# Editing a nanobody against NusB

The target is transcription antitermination protein NusB from Campylobacteraceae.

Target sequence: MATRHQARQAVVSLLYAYEMGTDSKEFLEEFLEDKKIRNERKTQVVETFNKILEKKDDIDNVFKQHLKDEDISKVGLVERSIIRLGIFEIKFADTDKAVVINEAIELAKELASDTSPRFVNAILDKVSK

Starting nanobody, numbered sequentially along the chain: DVQLVESGGGLVQAGGSLRLSCAASGFNVRFSPMYWGRQAPGKGREWVSGIEAFNGNTAYASSVKGRFTISRDNAKNTLYLQMNNLKPEDTALYYCAKAKYLGVPFDPDEDLDYWGQGTQVTVSS

Co-folded model of the target and the binder:
């Protein structure tokens, strides 16, 4: 069974693919099967992904508040995806903020770049429940 | 275990064409950023072309734009580089690579995770 961390990796990857213009149901099914994310974990990933898209405007309004230029387009696409998931978990999923930040740092180390963990931490640390 | 095996190199006259292949195993080429690099004797590694994960958008170094085409066959899990109008300065060891990160800015010197042993391309004048 996929771990909670692997489920978060998958959500971030799907959000990234969405920003890149890839969001078909067929793509989503193939990607999750490739990552061996099945059953309850698959349901959780799909639900989280869809809820983030549904609430994207609200999430991005929070995101902008913590950017110097209020301009999300200057943030890398993988970092955007990690931060959007993090904001969703803090504001809308009632997940413990320390857990969200620790997971986001690990996701940035795995998926983004050497400098991304500090950036993601700085943004999410400012987000209020 | 990730493996990348290049083939299709050889000796060709200037103006000729070659198609390089990169057979990948241990991961799905559709879901990782992939690229071709090259290294001429006595020179540093040069990024040649890349293809983004998922959407498959492509990019090229200015020195090869219009002459080289990167593509992938997801069913065969294989990356290709079609090289047309070859010039002597294209002579190099060509290798394919899997990016370490999703958003890698196509720099082969910084964030390579896996790369193949390469295939030699020699363009005679």
């Amino acid at each position: 069974m996929a771990t909670r961390h692997q489920a978060r990796q998958a959500v971030v990857s799907l959000l990234y693919a969405y920003e890149m213009g890839t969001d078909s149901k067929e793509f989503l099914e193939e990607f999750l099967e490739d990552k061996k994310i099945r059953n309850e974990r698959k349901t959780q990933v799909v639900e989280t992904f869809n809820k983030i898209l549904e609430k994207k405007d609200d999430i991005d309004n929070v995101f902008k508040q913590h950017l110097k230029d209020e301009d999300i387009s200057k943030v890398g696409l993988v970092e955007r995806s990690i931060i959007r998931l993090g904001i969703f978990e803090i504001k809308f999923a009632d997940t413990d903020k320390a857990v969200v930040i620790n997971e986001a740092i690990e996701l940035a180390k795995e998926l983004a770049s050497d400098t991304s963990p500090r950036f993601v931490n700085a943004i999410l640390d400012k987000v209020s429940k | 275990d990730v493996q990348l095996v290049e083939s299709g190199g050889g000796l060709v006259q200037a103006g000729g064409s070659l198609r390089l292949s990169c057979a990948a195993s241990g991961f799905n080429v559709r879901f990782s950023p992939m690229y071709w690099g090259r290294q001429a004797p006595g020179k540093g590694r040069e990024w040649v072309s890349g293809i983004e994960a998922f959407n498959g958008n492509t990019a090229y170094a200015s020195s090869v734009k219009g002459r080289f085409t990167i593509s992938r066959d997801n069913a065969k899990n294989t990356l290709y580089l079609q090289m047309n109008n070859l010039k002597p300065e294209d002579t190099a060891l060509y290798y394919c690579a899997k990016a370490k990160y999703l958003g890698v800015p196509f720099d082969p010197d910084e964030d390579l995770d896996y790369w193949g042993q390469g295939t030699q391309v020699t363009v005679s004048s």

All structures and binding outcomes here come from computed models of the complex, not from measurements.

## 1. F to L at position 54

Binder F54, in CDR2, rests against target Y16, A17, F27 and F31. With leucine there, is predicted binding tighter, looser or the same?

Result: Far looser, so the starting design remains the baseline. The variant has no reliable placement on NusB, perhaps because leucine cannot match a flat ring's fit among the target's aromatic residues.

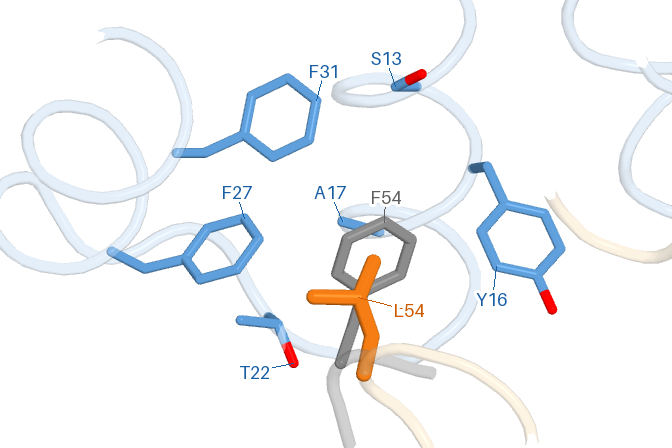
F to L at position 54 near target Y16, F27 and F31, with the old side chain gray, the new one orange and target residues blue. The close-ups each come from a single predicted structure, whose polar contacts are dashed; only those that persist from model to model count as bonds in the text.

## 2. R to L at position 30

Binder R30, in CDR1, forms a salt bridge with target E30. Would leucine make a stronger or weaker predicted binder?

Result: Neither; it seems equivalent, and R30 stays. Leucine only grazes target E30, but binder F31 now lies against that glutamate and binder N74 hydrogen-bonds to it, possibly offsetting the lost bridge.

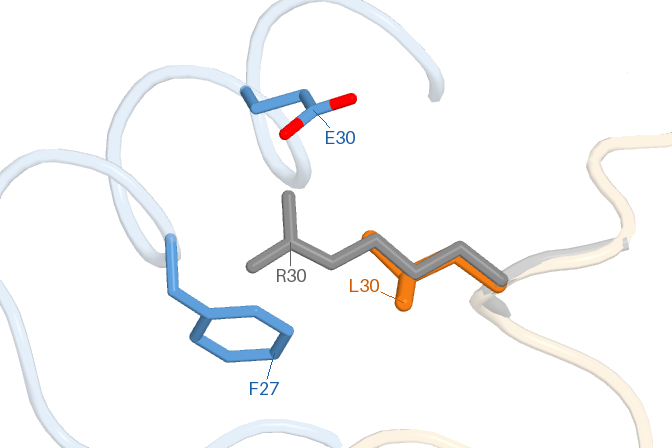
R to L at position 30, beside target F27 and E30.

## 3. L to W at position 102

Binder L102, in CDR3, contacts target Y16 and L111, and its backbone hydrogen-bonds to both. Does tryptophan tend to improve or spoil modelled binding?

Result: It tends to spoil it, and the edit is dropped. No dependable pose emerges; the rigid double ring may be the wrong shape for this spot.

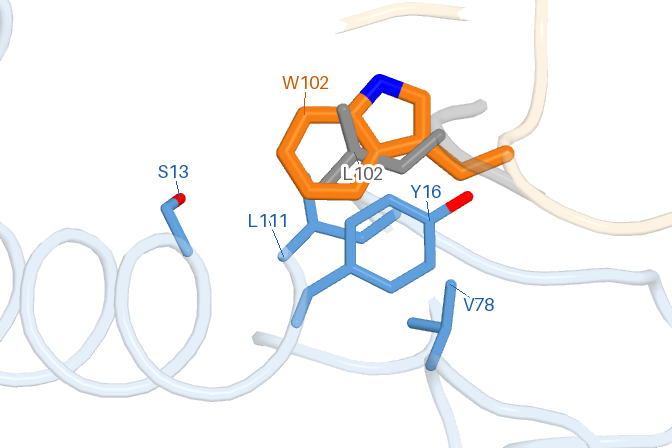
L to W at position 102, among target S13, Y16, V78 and L111.

## 4. F to R at position 54

Binder F54 sits against the target's aromatic patch of Y16, F27 and F31. Is arginine there harmful or helpful to the predicted complex?

Result: Very harmful, so F54 stays. The binder's placement becomes uncertain, probably because burying a charge among nonpolar side chains is costly.

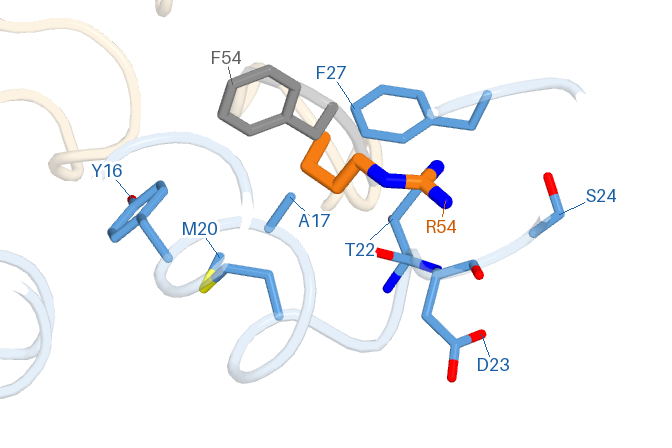
F to R at position 54, overlaid on the earlier pose near target Y16, A17, M20 and F27.

## 5. N to H at position 55

Binder N55, in CDR2, leans on target M20 and hydrogen-bonds to its backbone. Is histidine predicted to be harmful or helpful?

Result: Neither, apparently, and N55 is retained. Histidine merely brushes target M20, G21 and T22, suggesting that the hydrogen bond contributes little.

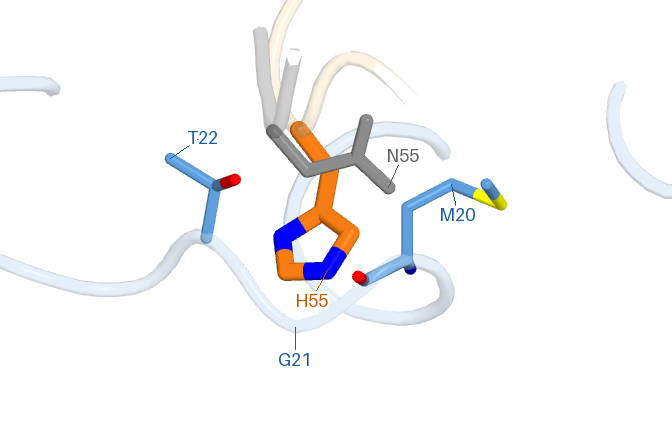
N to H at position 55, beside target M20, G21 and T22.

## 6. F to I at position 31

Binder F31, in CDR1, packs against the target's helical F27, F31 and D34. With isoleucine, is the variant expected to bind worse than the baseline?

Result: Yes, far worse in the prediction, so the edit is discarded. No pose is trustworthy. A branched aliphatic side chain probably cannot replace the contact between rings.

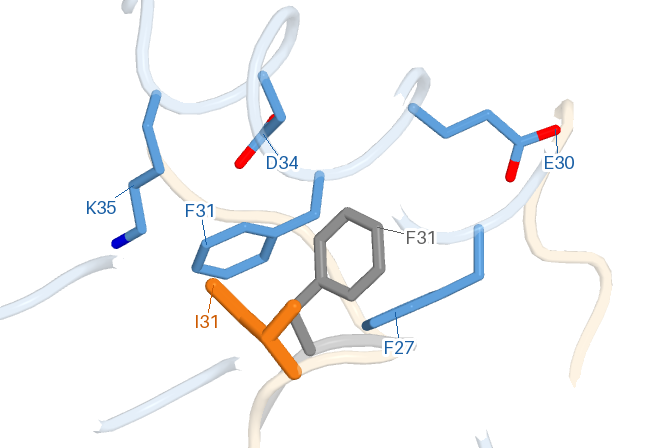
F to I at position 31, near target F27, E30, F31 and D34.

## 7. F to I at position 54

Binder F54 covers target A17 and the neighbouring aromatic rings. What is the verdict on isoleucine: tighter, looser or unchanged predicted binding?

Result: Much looser, and the baseline stands. Like leucine, isoleucine yields no convincing pose, which suggests that hydrophobicity alone is insufficient here.

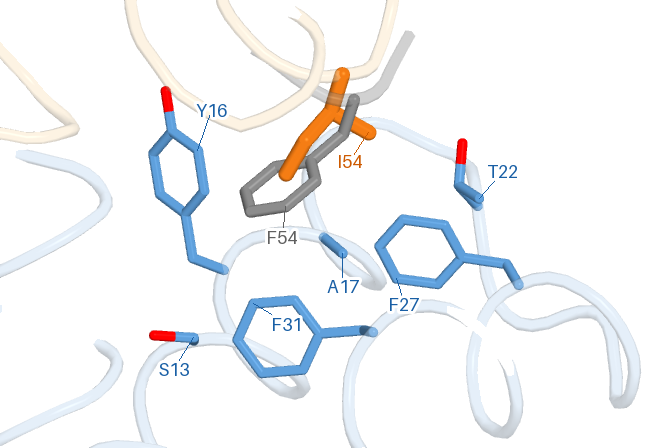
F to I at position 54, among target Y16, A17, F27 and F31.

## 8. G to Q at position 103

Binder G103, in CDR3, only skims target Y16, V78 and L111. Would glutamine make a stronger or weaker candidate in the models?

Result: Stronger, it seems, and Q103 joins the baseline. It hydrogen-bonds to the backbone of target L77 and V78. The likely benefit is an amide that reaches polar groups inaccessible to glycine, which has no side chain.

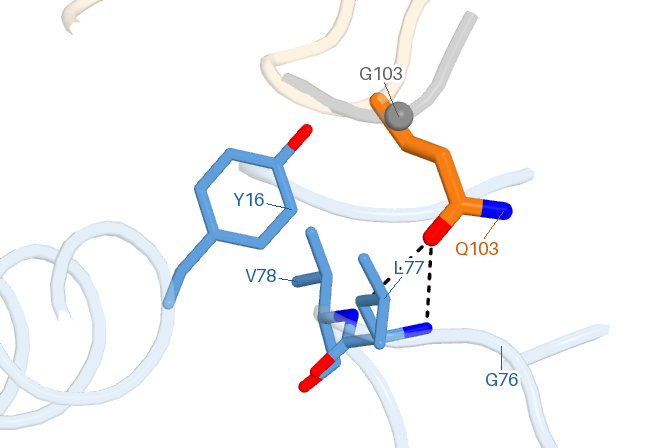
G to Q at position 103, near target Y16, G76, L77 and V78.

## 9. F to L at position 54

With Q103 in place, binder F54 still contacts target Y16, A17, F27 and F31. Does leucine tend to improve or spoil predicted binding in this setting?

Result: It spoils it badly, and F54 remains. The pose is again unreliable, so the added CDR3 bonds apparently cannot compensate for losing the ring.

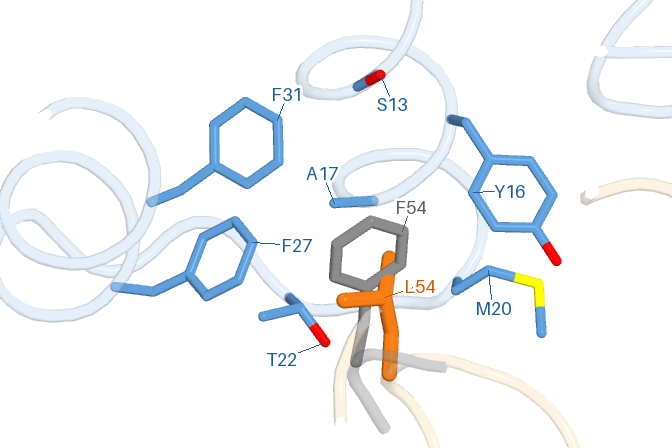
F to L at position 54, near target Y16, A17, M20, F27 and F31.

## 10. L to F at position 102

Binder L102 now rests on target Y16 and shares a backbone hydrogen bond with target L111. Is phenylalanine harmful or helpful to the modelled complex?

Result: Very harmful, so L102 stays. Without a credible pose, new contacts cannot be read, but this site may accommodate leucine's branched shape more readily than a ring.

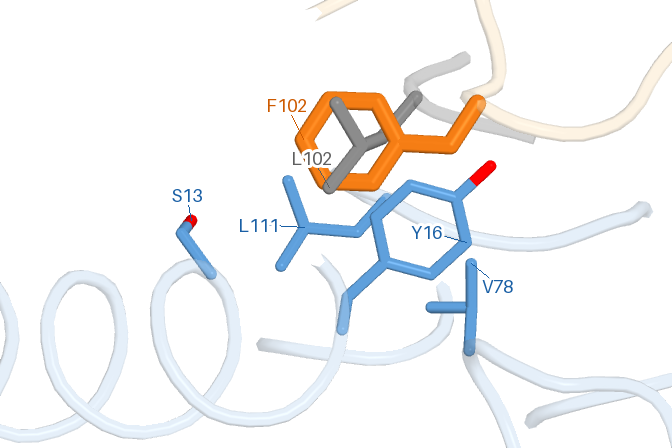
L to F at position 102, among target S13, Y16, V78 and L111.

## 11. P to N at position 105

Binder P105, in CDR3, makes no consistent contact with NusB. Is asparagine expected to be harmful or helpful?

Result: Helpful, apparently, and N105 is carried forward. It has no lasting target contact either, but binder L102 gains packing against target S13, while binder D111 lies near the similarly charged target D114. The benefit may be indirect, with the loop settling differently once proline's constraint is removed.

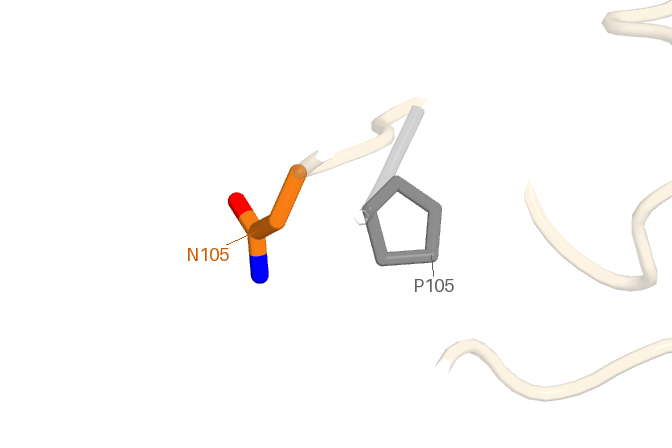
P to N at position 105, with no target residue close enough to draw.

## 12. V to P at position 104

Binder V104, in CDR3, also lacks a steady partner on the target. With proline there, is predicted binding worse than the baseline's?

Result: No, it is predicted to bind better, and P104 enters the baseline. Proline lightly touches target Y16. Binder Q103 gains packing against target Y16 and L77, while losing packing on G76 and V78 and its bond to the V78 backbone. Proline may hold the loop in a favorable shape.

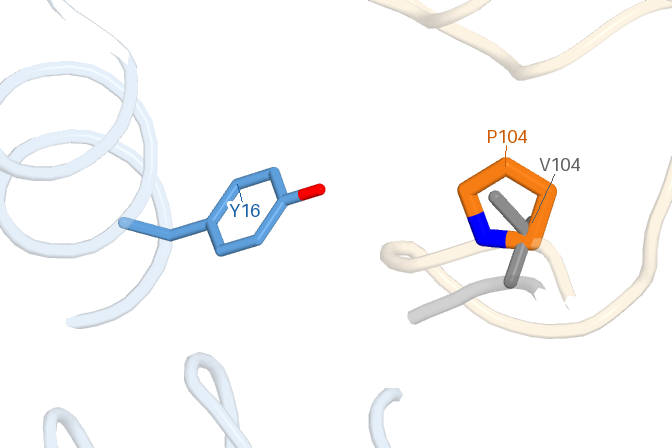
V to P at position 104, beside target Y16.

## 13. K to Y at position 100

Binder K100, in CDR3, makes only glancing contact with target K109 and E110. Does tyrosine make computed binding tighter, looser or the same?

Result: Far looser, with no reliable pose, so K100 stays. Its sparse contacts do not explain so large an effect.

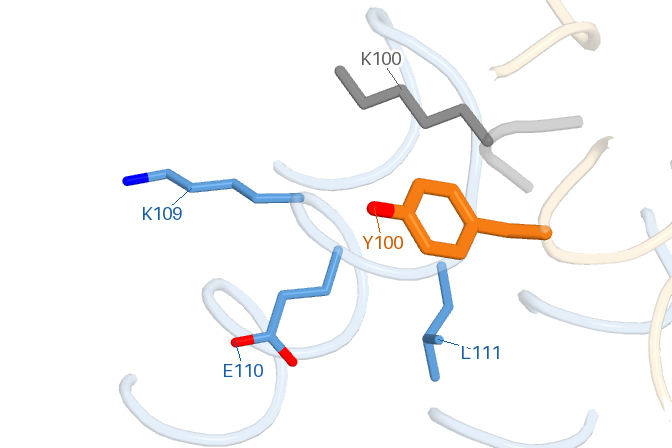
K to Y at position 100, near target K109, E110 and L111.

## 14. L to Q at position 102

Binder L102 now nestles against target S13, Y16 and V78, keeping its backbone bond to target L111. Would glutamine give a stronger or weaker predicted binder?

Result: Much weaker, it seems, and the edit is dropped. The pose shifts, leaving Q102 scarcely touching target Y16 and V78. Binder Y101 trades packing on target E110, A112 and S113 for contact with Y16 and a hydrogen bond to S13, while binder N55 bonds to the target M20 backbone. A polar amide probably cannot hold this largely nonpolar site.

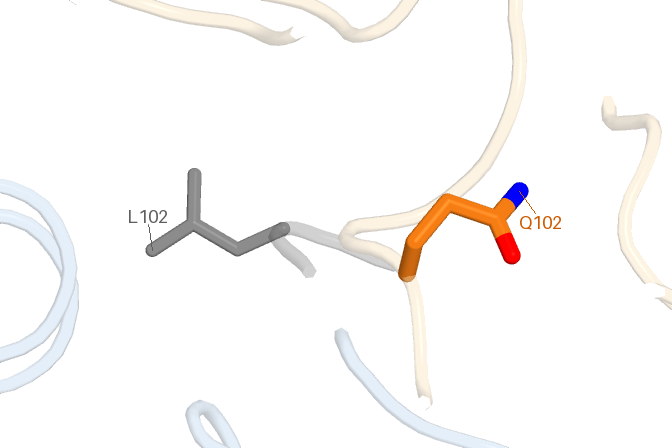
L to Q at position 102, with the earlier binder overlaid on the variant's pose and no target residue close enough to draw.

## 15. L to F at position 102

In the loop that now carries P104 and N105, binder L102 contacts target S13, Y16, V78 and L111. Does phenylalanine tend to improve or spoil modelled binding here?

Result: It spoils it severely, so the baseline holds. F102 packs against all four residues and keeps the backbone bond, and binder F31 gains contact with target E30. However, binder Q103 loses its bond to the target L77 backbone. The ring may fit at its neighbour's expense, though the contacts only partly explain the decline.

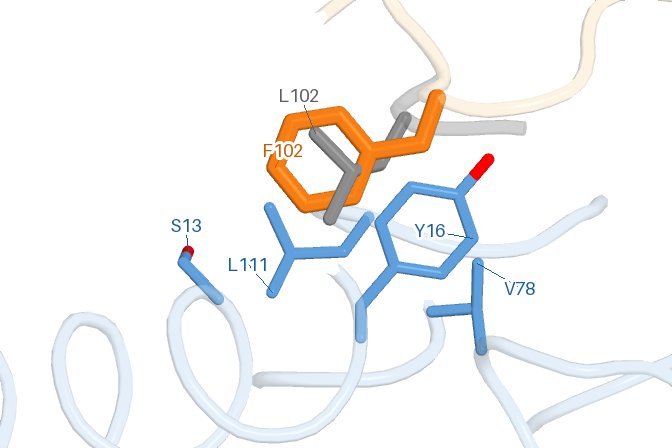
L to F at position 102, surrounded by target S13, Y16, V78 and L111.

## 16. E to S at position 52

Binder E52, in CDR2, just grazes target M20 in the baseline. Is serine harmful or helpful to the predicted complex?

Result: Harmful, so E52 stays. Serine makes similarly faint contact, and binder N55 gains a hydrogen bond to the target M20 backbone. These contacts leave the loss unexplained.

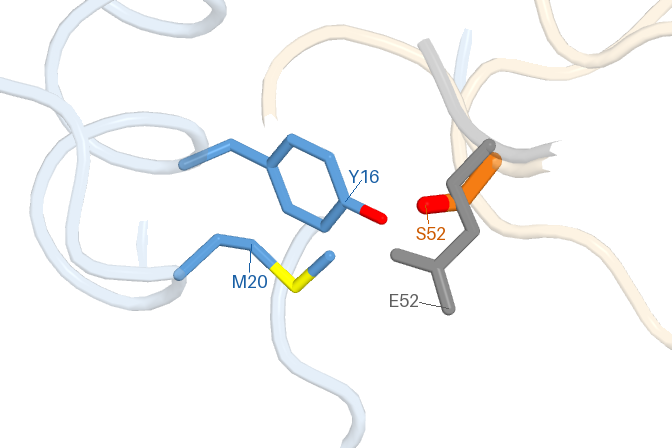
E to S at position 52, near target Y16 and M20.

## The final design and what NusB wants

The best design carries G to Q at position 103, V to P at position 104 and P to N at position 105. It is predicted to bind far better than the start, with a confidently modelled interface.

Final sequence: DVQLVESGGGLVQAGGSLRLSCAASGFNVRFSPMYWGRQAPGKGREWVSGIEAFNGNTAYASSVKGRFTISRDNAKNTLYLQMNNLKPEDTALYYCAKAKYLQPNFDPDEDLDYWGQGTQVTVSS

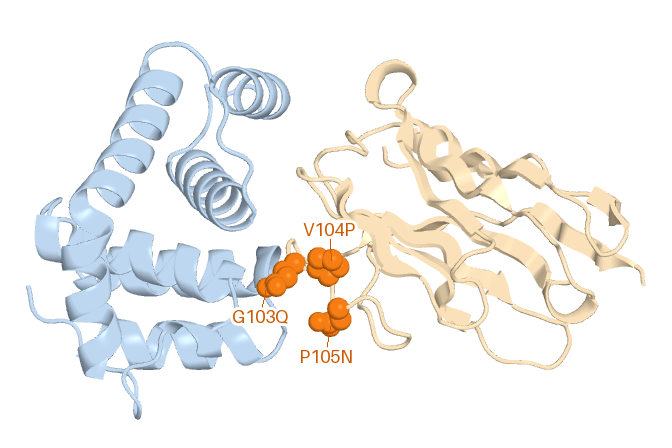
The final complex, with the target pale blue, the binder pale orange and side chains that differ from the start as orange spheres.

The predictions favor phenylalanines at binder positions 31 and 54, set against the target's aromatic patch of Y16, F27 and F31. They favor leucine at 102, fitted against target S13, Y16 and V78, with a backbone bond to target L111. Beside it, binder Y101 covers target E110 through S113 and hydrogen-bonds to D114, although no variant tests it.

Further along CDR3, the models prefer a glutamine at 103 that reaches the target L77 backbone, followed by proline and asparagine, which probably shape the loop. Binder positions 30 and 55 each tolerate the one replacement tried.

The predictions argue against aliphatic or charged replacements at 54, isoleucine at 31, and rings or a polar amide at 102. They also favor keeping binder K100 and E52, however little these appear to touch the target.